# Interface replacements in a nanobody against an Actinomycetes cupin

The starting design is a nanobody (VHH) modelled with all three of its CDR loops against the target, a cupin from Actinomycetes.

Starting design: QVQLVESGGGMVQPGGSLRLSCAASGFPISKYGMSWVRRAPGKGPEWVSIISYAKGTTSYADSVEGRFTISRDNAKNTLYLQMNSLKPEDTALYYCARFLDVITDIFGYWGQGTQVTVSS

Target: MTIHSKSFDEPDERRTPDKTSVDVVKLPGASVARITFQPGWRWSECIRPVVGGDSCQVRHIGTILTGEMEVVHDDGSKARVVPGVAYIIEPGHDAWVVGDEPVVSLEFESHAAEIYAKG

Predicted starting complex, target first:
Amino acid sequence: MTIHSKSFDEPDERRTPDKTSVDVVKLPGASVARITFQPGWRWSECIRPVVGGDSCQVRHIGTILTGEMEVVHDDGSKARVVPGVAYIIEPGHDAWVVGDEPVVSLEFESHAAEIYAKG
Amino acid sequence: QVQLVESGGGMVQPGGSLRLSCAASGFPISKYGMSWVRRAPGKGPEWVSIISYAKGTTSYADSVEGRFTISRDNAKNTLYLQMNSLKPEDTALYYCARFLDVITDIFGYWGQGTQVTVSS
Repeated sequence: MTIHSKSFDEPDERRTPDKTSVDVVKLPGASVARITFQPGWRWSECIRPVVGGDSCQVRHIGTILTGEMEVVHDDGSKARVVPGVAYIIEPGHDAWVVGDEPVVSLEFESHAAEIYAKG
Repeated sequence: QVQLVESGGGMVQPGGSLRLSCAASGFPISKYGMSWVRRAPGKGPEWVSIISYAKGTTSYADSVEGRFTISRDNAKNTLYLQMNSLKPEDTALYYCARFLDVITDIFGYWGQGTQVTVSS
């Protein structure tokens, strides 16, 4: 079989951190997450209390479907991420939802990337 | 260099208890969320327990809640998992991990694991 598909409405994993909803679909060699961030969401306020650290150390690759997000990197660079853009956000950042609309994003990683958390 | 080393696994009969330890080096465990993850034979990784960074709030997978207790000793830089009322389905390789991301595959800096086998 060379075509694999699965609905985000029947995810393999579902998580609800503060102001966040995550639906993870696992495919052969890849994972895709649909993430909903509510207004008022900020990584340093909603996620850092759980994971710790000074900033998010995860590399993100994805696209925004709705809403807007501001990202600031430890090196001082900033970007507004809006619907229709693809993004890569390197480790060492904070981020927050802009305005009163939820942000819905899709984030992509291969199965091999899940093993690479170390280093 | 960040390193996590698990120990305390072994063979135990159903209803028995074990206490797992995870010695961390290269970072203070008090500054991060920490977790236990297990991998049963033929299965993918399963989240077992998390202790959060800020308040030390603990969370457990439904399958172990009430039976397992996560804790840490910051002075010894060591994480623990007390496992009581063990069942055959708890048989797995247990890993200590630093909790990096709640959104997708969420754990970084895994140890080598310690085997727990529950059999009658």

Numbering is sequential along each chain and follows no antibody scheme. All structures and outcomes here are predictions, with no experimental measurement of affinity behind them.

The binder's CDR1 and CDR2 lie along target residues P49 to G53, where a helix runs into a loop, and form backbone hydrogen bonds with them. In CDR3, F99 and V102 rest against the same helix, D101 meets target V58, and I103 reaches the strands carrying target V22, I35 and F37. Each mutant is made from the running best and compared with it.

## 1. F107L

F107L, in CDR3, is predicted to be tolerated, with no real change from the start. The phenylalanine only grazes target A117, and leucine finds no lasting contact, so the ring seems to contribute little. Binder T104 gains a backbone hydrogen bond to target R15 without evident benefit. The starting design remains the running best.

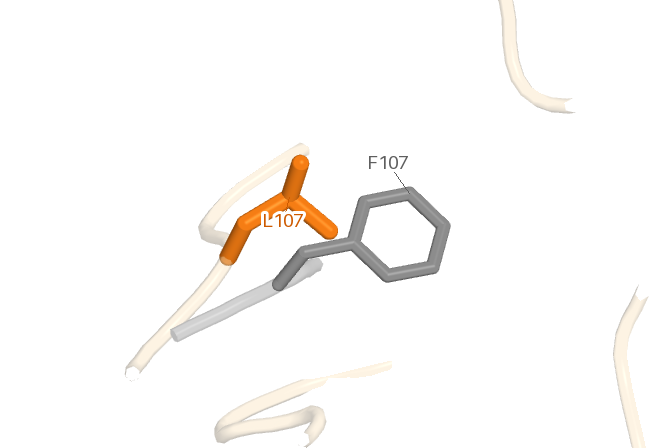
F107L, with the old side chain gray and the new one orange; target residues, blue in close-ups, are too distant to be drawn here. These views use one predicted model apiece and draw its polar contacts as dashes; the text goes by what most predictions agree on, which may be fewer bonds.

## 2. V102P

V102P is computed to be highly favorable and becomes the running best. The CDR3 valine lies against target P17, I47 and V50, while proline keeps just P17 and I47, so added contact at this position cannot explain the gain. Proline restricts its own backbone and may hold the loop in a shape that fits this nonpolar surface.

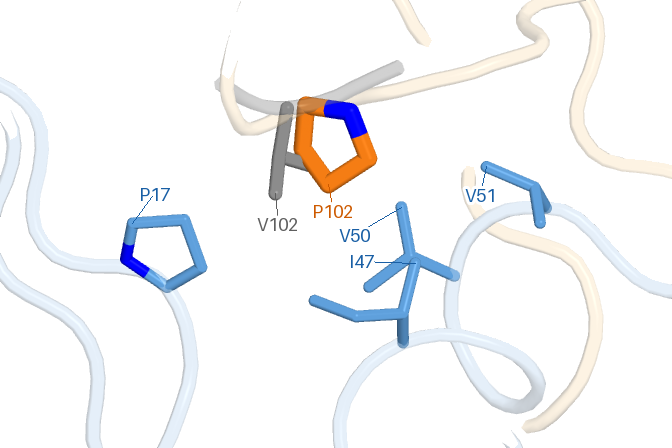
V102P with target P17, I47, V50 and V51.

## 3. A54D

In CDR2, A54D comes out level with the running best and is not kept. Alanine and aspartate both touch target P49 and form a backbone hydrogen bond with it. That bond needs no particular side chain, which probably explains why the added charge matters so little.

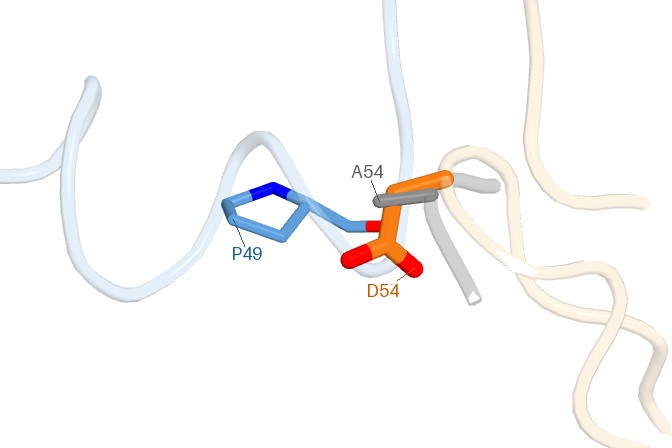
A54D beside target P49.

## 4. I103D

I103D is predicted to be severely damaging, and isoleucine stays. From CDR3, it nestles among target T20, V22, I35, F37 and I47, a largely hydrophobic pocket. Aspartate preserves the backbone hydrogen bond to target R15 but packs against V22 alone. The likely costs are an underfilled pocket and a carboxylate drawn out of water into nonpolar surroundings.

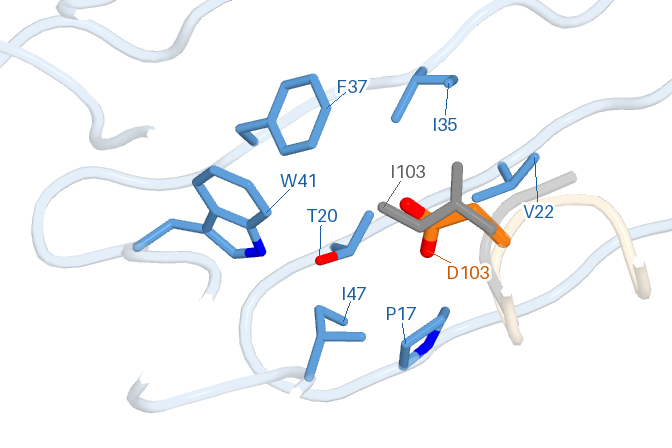
I103D with target P17, T20, V22, I35, F37, W41 and I47.

## 5. F99Y

The CDR3 replacement F99Y is computed to be neutral, so F99 is retained. Either ring leans on target V50 in this comparison. The site appears to have room for the tyrosine hydroxyl but no particular use for it.

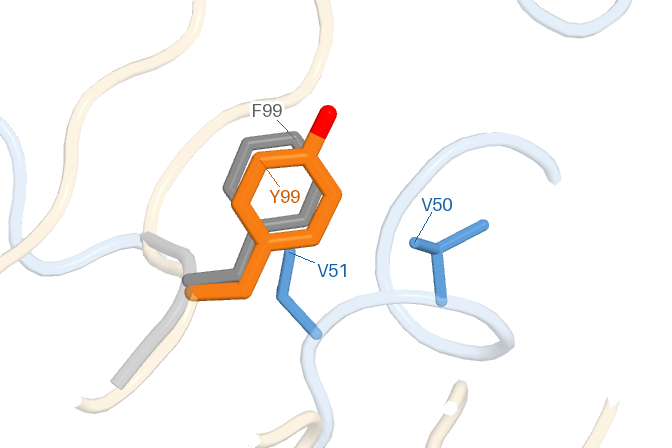
F99Y with target V50 and V51.

## 6. L100V

L100V is inferior by the score and is dropped. Leucine and valine both make only glancing contact with target V51 and V58, so the contacts do not explain the loss. One possibility is that valine, which branches next to the backbone, suits the CDR3 conformation less well.

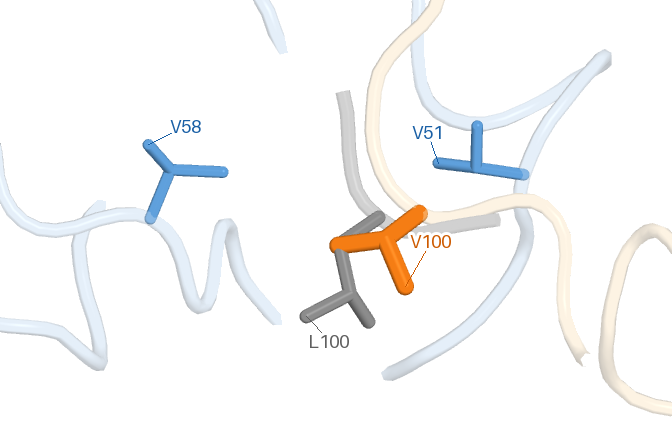
L100V with target V51 and V58.

## 7. D105M

D105M is predicted to be advantageous and joins V102P in the running best. The CDR3 aspartate rests against target R15 and forms a salt bridge with it, but also sits near the negative charge of target E13. Methionine gives up the bridge and still lies along R15. Relief from repulsion, perhaps helped by a nonpolar fit to the arginine's hydrocarbon stem, appears to outweigh the lost ion pair.

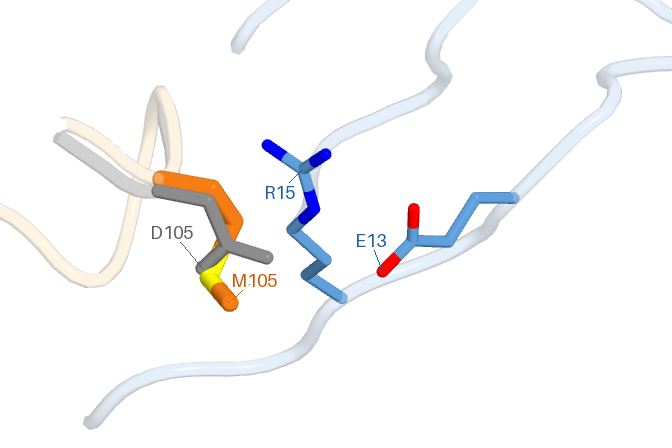
D105M with target E13 and R15.

## 8. G33D

In CDR1, G33D is computed to be highly unfavorable, and glycine stays. Its backbone forms a hydrogen bond with that of target V51, whereas the mutant cannot be placed reliably on the target, leaving its contacts unknown. A plausible reading is that the backbones approach too closely to admit an aspartate side chain.

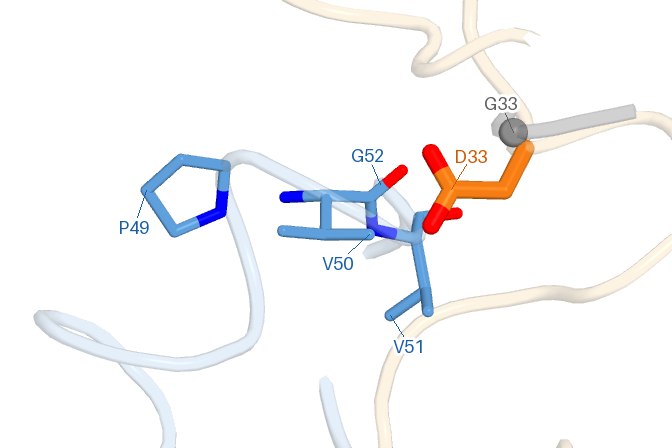
G33D laid onto the earlier design's pose, with target P49, V50, V51 and G52.

## 9. Y53T

Y53T is predicted to be damaging and is not carried forward. The CDR2 tyrosine covers target P49 and G52; threonine touches P49 and V50 and keeps the backbone hydrogen bond to V50. Elsewhere, binder K31 loses its backbone bond to target G53, and binder W110 parts from target A117. A large ring spanning the helix end may help seat the whole nanobody.

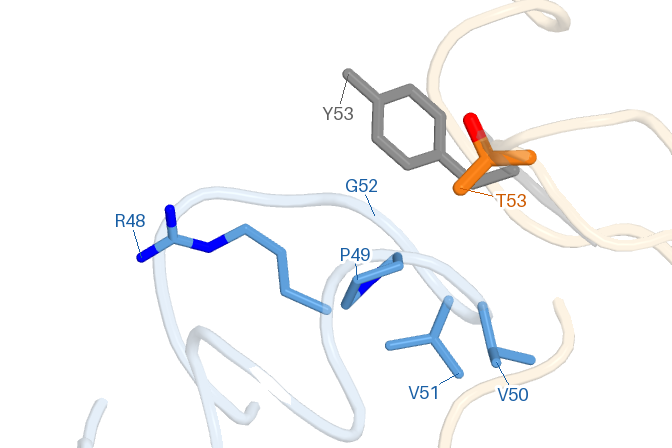
Y53T with target R48, P49, V50, V51 and G52.

## 10. K31Q

By the score, K31Q is about equal to the running best, which stands. Lysine and glutamine make the same backbone hydrogen bond from CDR1 to target G53, suggesting that the positive charge is dispensable.

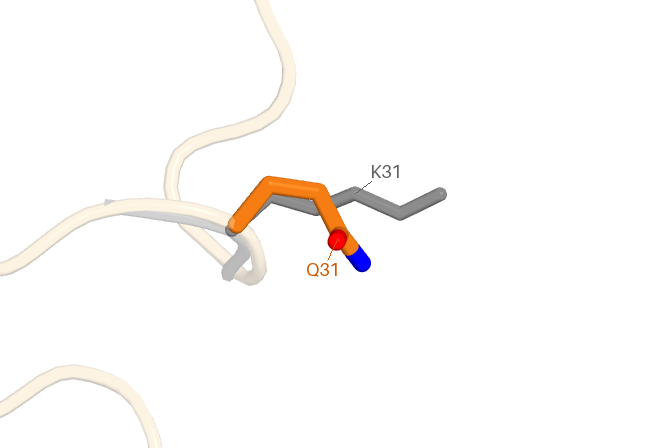
K31Q, with no target residue near enough to be drawn.

## 11. I106K

I106K is superior by the score and is carried forward with V102P and D105M. Both CDR3 side chains contact target V58, and lysine's long hydrocarbon stem can stand in for isoleucine there. Its charged tip may suit the acidic neighborhood of target E109 and E114, or simply face water more comfortably. No salt bridge appears, so the reason remains uncertain.

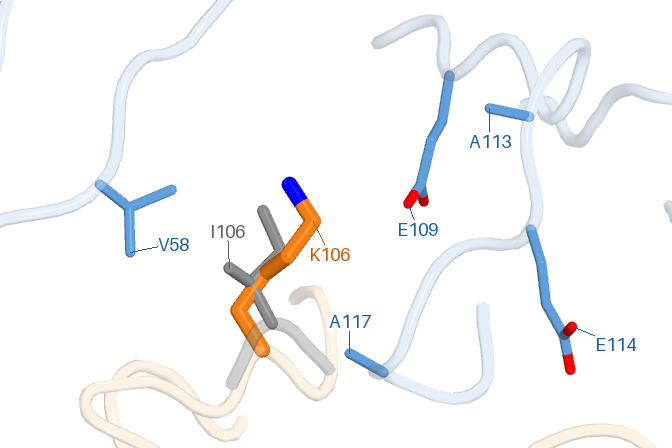
I106K with target V58, E109, A113, E114 and A117.

## 12. K106R

K106R is predicted to be tolerated without gain, and lysine is retained. Arginine keeps the contact with target V58 and also reaches target E109, forming a salt bridge. An extra ion pair need not improve a design, perhaps because the charged groups must shed water and lose mobility to form it.

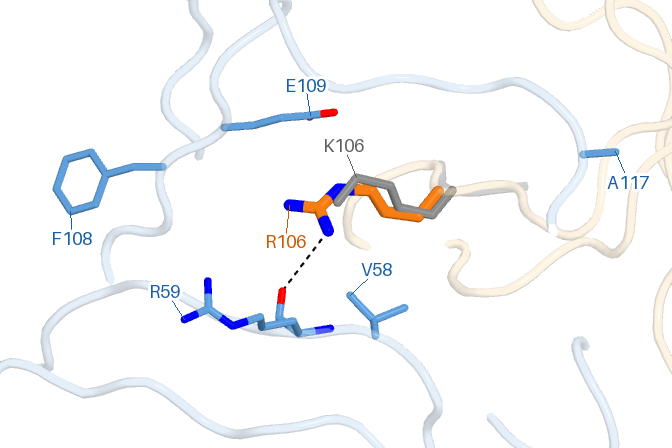
K106R with target V58, R59, F108, E109 and A117.

## 13. A54D

A54D, now made in a binder carrying M105 and K106, is again computed to be neutral and is left out. Aspartate reproduces alanine's packing and backbone hydrogen bond with target P49. The intervening CDR3 replacements do not seem to alter what this CDR2 position accepts.

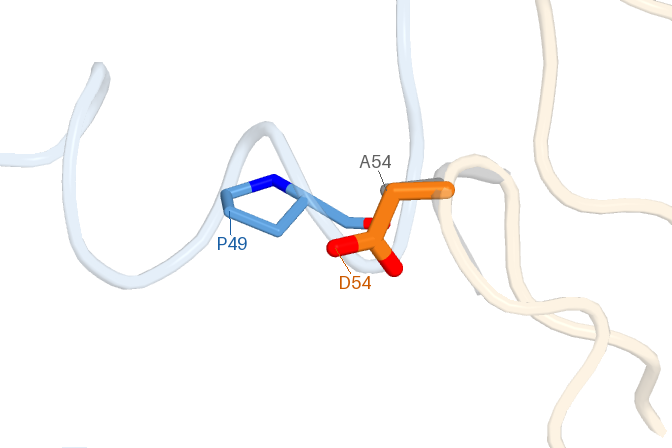
A54D next to target P49.

## 14. Y53W

Y53W is neither superior nor inferior by the score, so tyrosine stays. Tryptophan preserves the backbone hydrogen bonds to target P49 and V50 and the packing against P49 and G52. It also reaches target R48, while binder I103 loses touch with target P17. Taken with Y53T, this suggests that an aromatic ring is useful here but that enlarging it brings no net return.

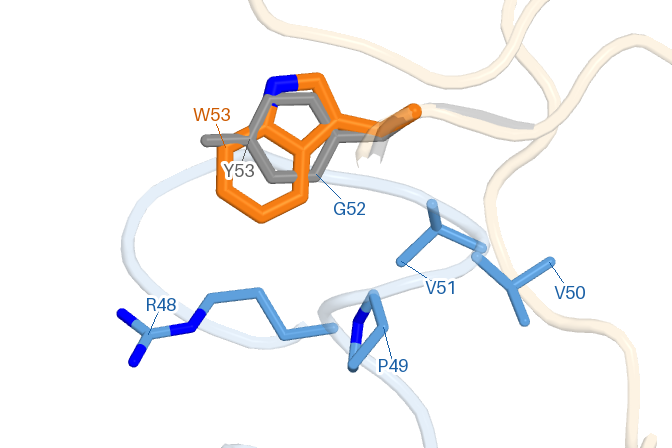
Y53W with target R48, P49, V50, V51 and G52.

## 15. K31D

The charge reversal K31D is predicted to be tolerated, leaving the running best unchanged. The backbone hydrogen bond to target G53 survives, and binder Y53 picks up a contact with target V51. With positive, neutral and negative side chains faring alike, position 31 appears to act through its main chain.

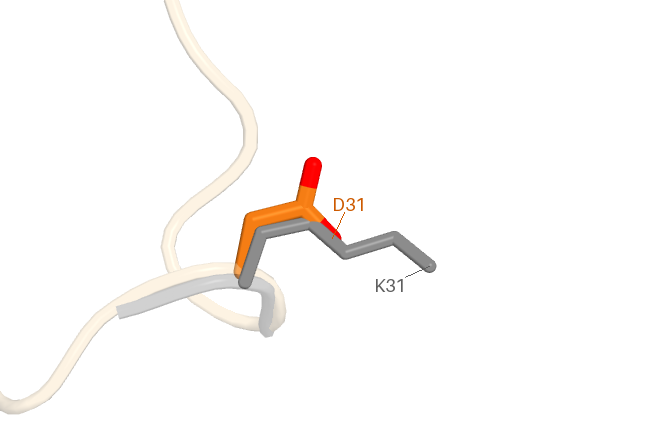
K31D, with no target residue close enough to be shown.

## 16. K31Q

Repeated in the binder that carries K106, K31Q again makes no appreciable computed difference and is not adopted. Glutamine holds the same backbone bond to target G53 as lysine, in keeping with a side chain that takes little part in the interface.

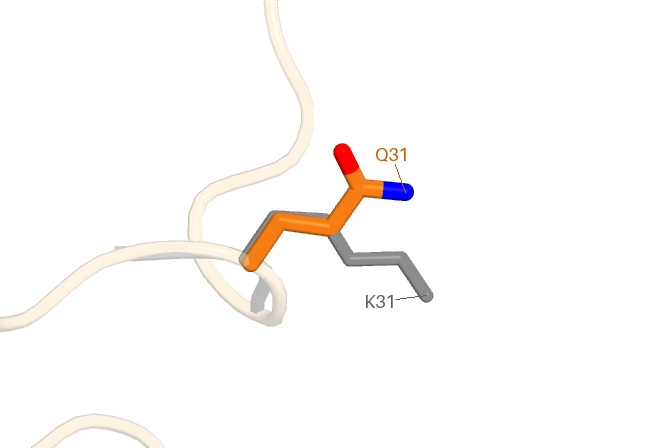
K31Q, with no target residue within drawing range.

## 17. I103E

I103E is far inferior by the score and is discarded. Glutamate keeps the backbone hydrogen bond to target R15, still touches target P17, T20, V22 and I47, and adds a hydrogen bond to T20. However, it loses isoleucine's contacts with target I35 and F37, and binder D101 comes away from target V58. As with aspartate, the likely problem is a charge in a hydrophobic pocket, which the longer reach and new bond do not offset.

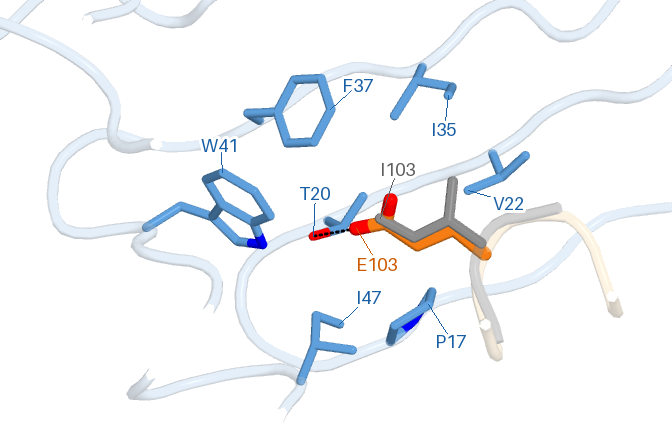
I103E with target P17, T20, V22, I35, F37, W41 and I47.

## 18. F99L

F99L is computed to be unfavorable, so phenylalanine remains. Here the ring spans target V50 and V51, while leucine reaches only V51. Binder P102 shifts from target P17 to V50, and binder W110 gains a contact with target K118. Binder K31 also loses its backbone bond to target G53, and binder D101 its contact with target V58. Since tyrosine is tolerated, a broad aromatic face may be what keeps the surrounding loops in position.

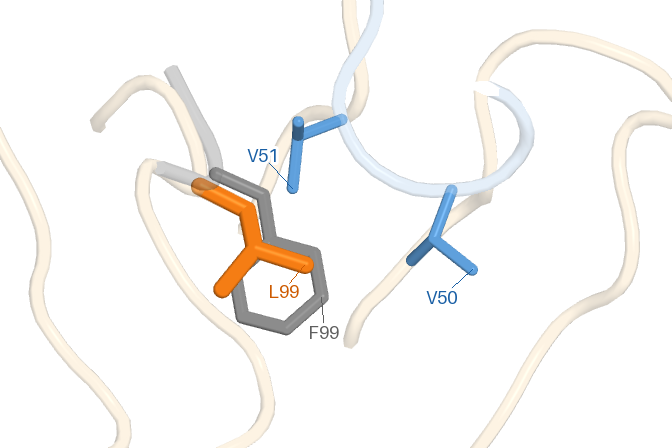
F99L with target V50 and V51.

## The final design

The overall best is V102P+D105M+I106K, which is far superior to the start by the score.

Final design: QVQLVESGGGMVQPGGSLRLSCAASGFPISKYGMSWVRRAPGKGPEWVSIISYAKGTTSYADSVEGRFTISRDNAKNTLYLQMNSLKPEDTALYYCARFLDPITMKFGYWGQGTQVTVSS

Its interface is predicted with confidence. All three replacements lie in CDR3, and CDR1 and CDR2 keep their starting contacts. The binder's framework also takes part: R39 forms a salt bridge with target E114, while P45 and W110 rest against target Y116.

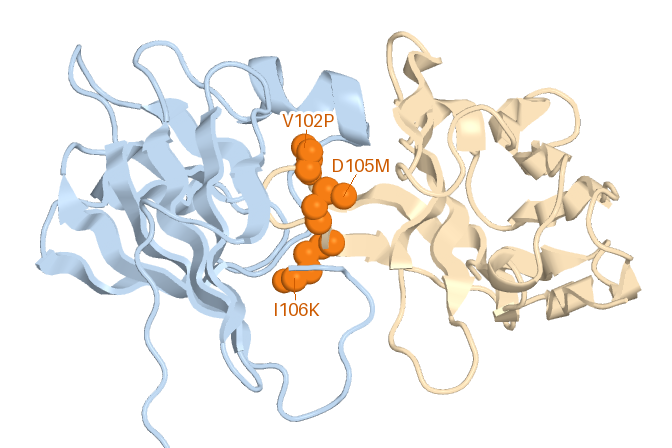
The whole final complex, with the target pale blue, the binder pale orange and the side chains of V102P+D105M+I106K as orange spheres.

## What this target wants from a binder

The predictions favor a hydrophobic anchor at binder position 103, where isoleucine fills the pocket around target V22, I35, F37 and I47, with proline beside it at 102. They favor aromatic rings at binder positions 53 and 99 against the target's P49 to G52 stretch, and glycine at 33, where the backbones meet.

Near target E13 and R15, uncharged methionine is preferred to aspartate at binder position 105. Near target V58 and E109, position 106 does well with a long, positive side chain, either lysine or arginine. Binder positions 31 and 54, which bond through their backbones, accept the replacements tried, as does the peripheral 107.

The predictions weigh most heavily against acidic residues at binder position 103 and aspartate at 33. They also disfavor giving up the rings at 53 and 99, and shortening L100 to valine despite its slight contact with the target.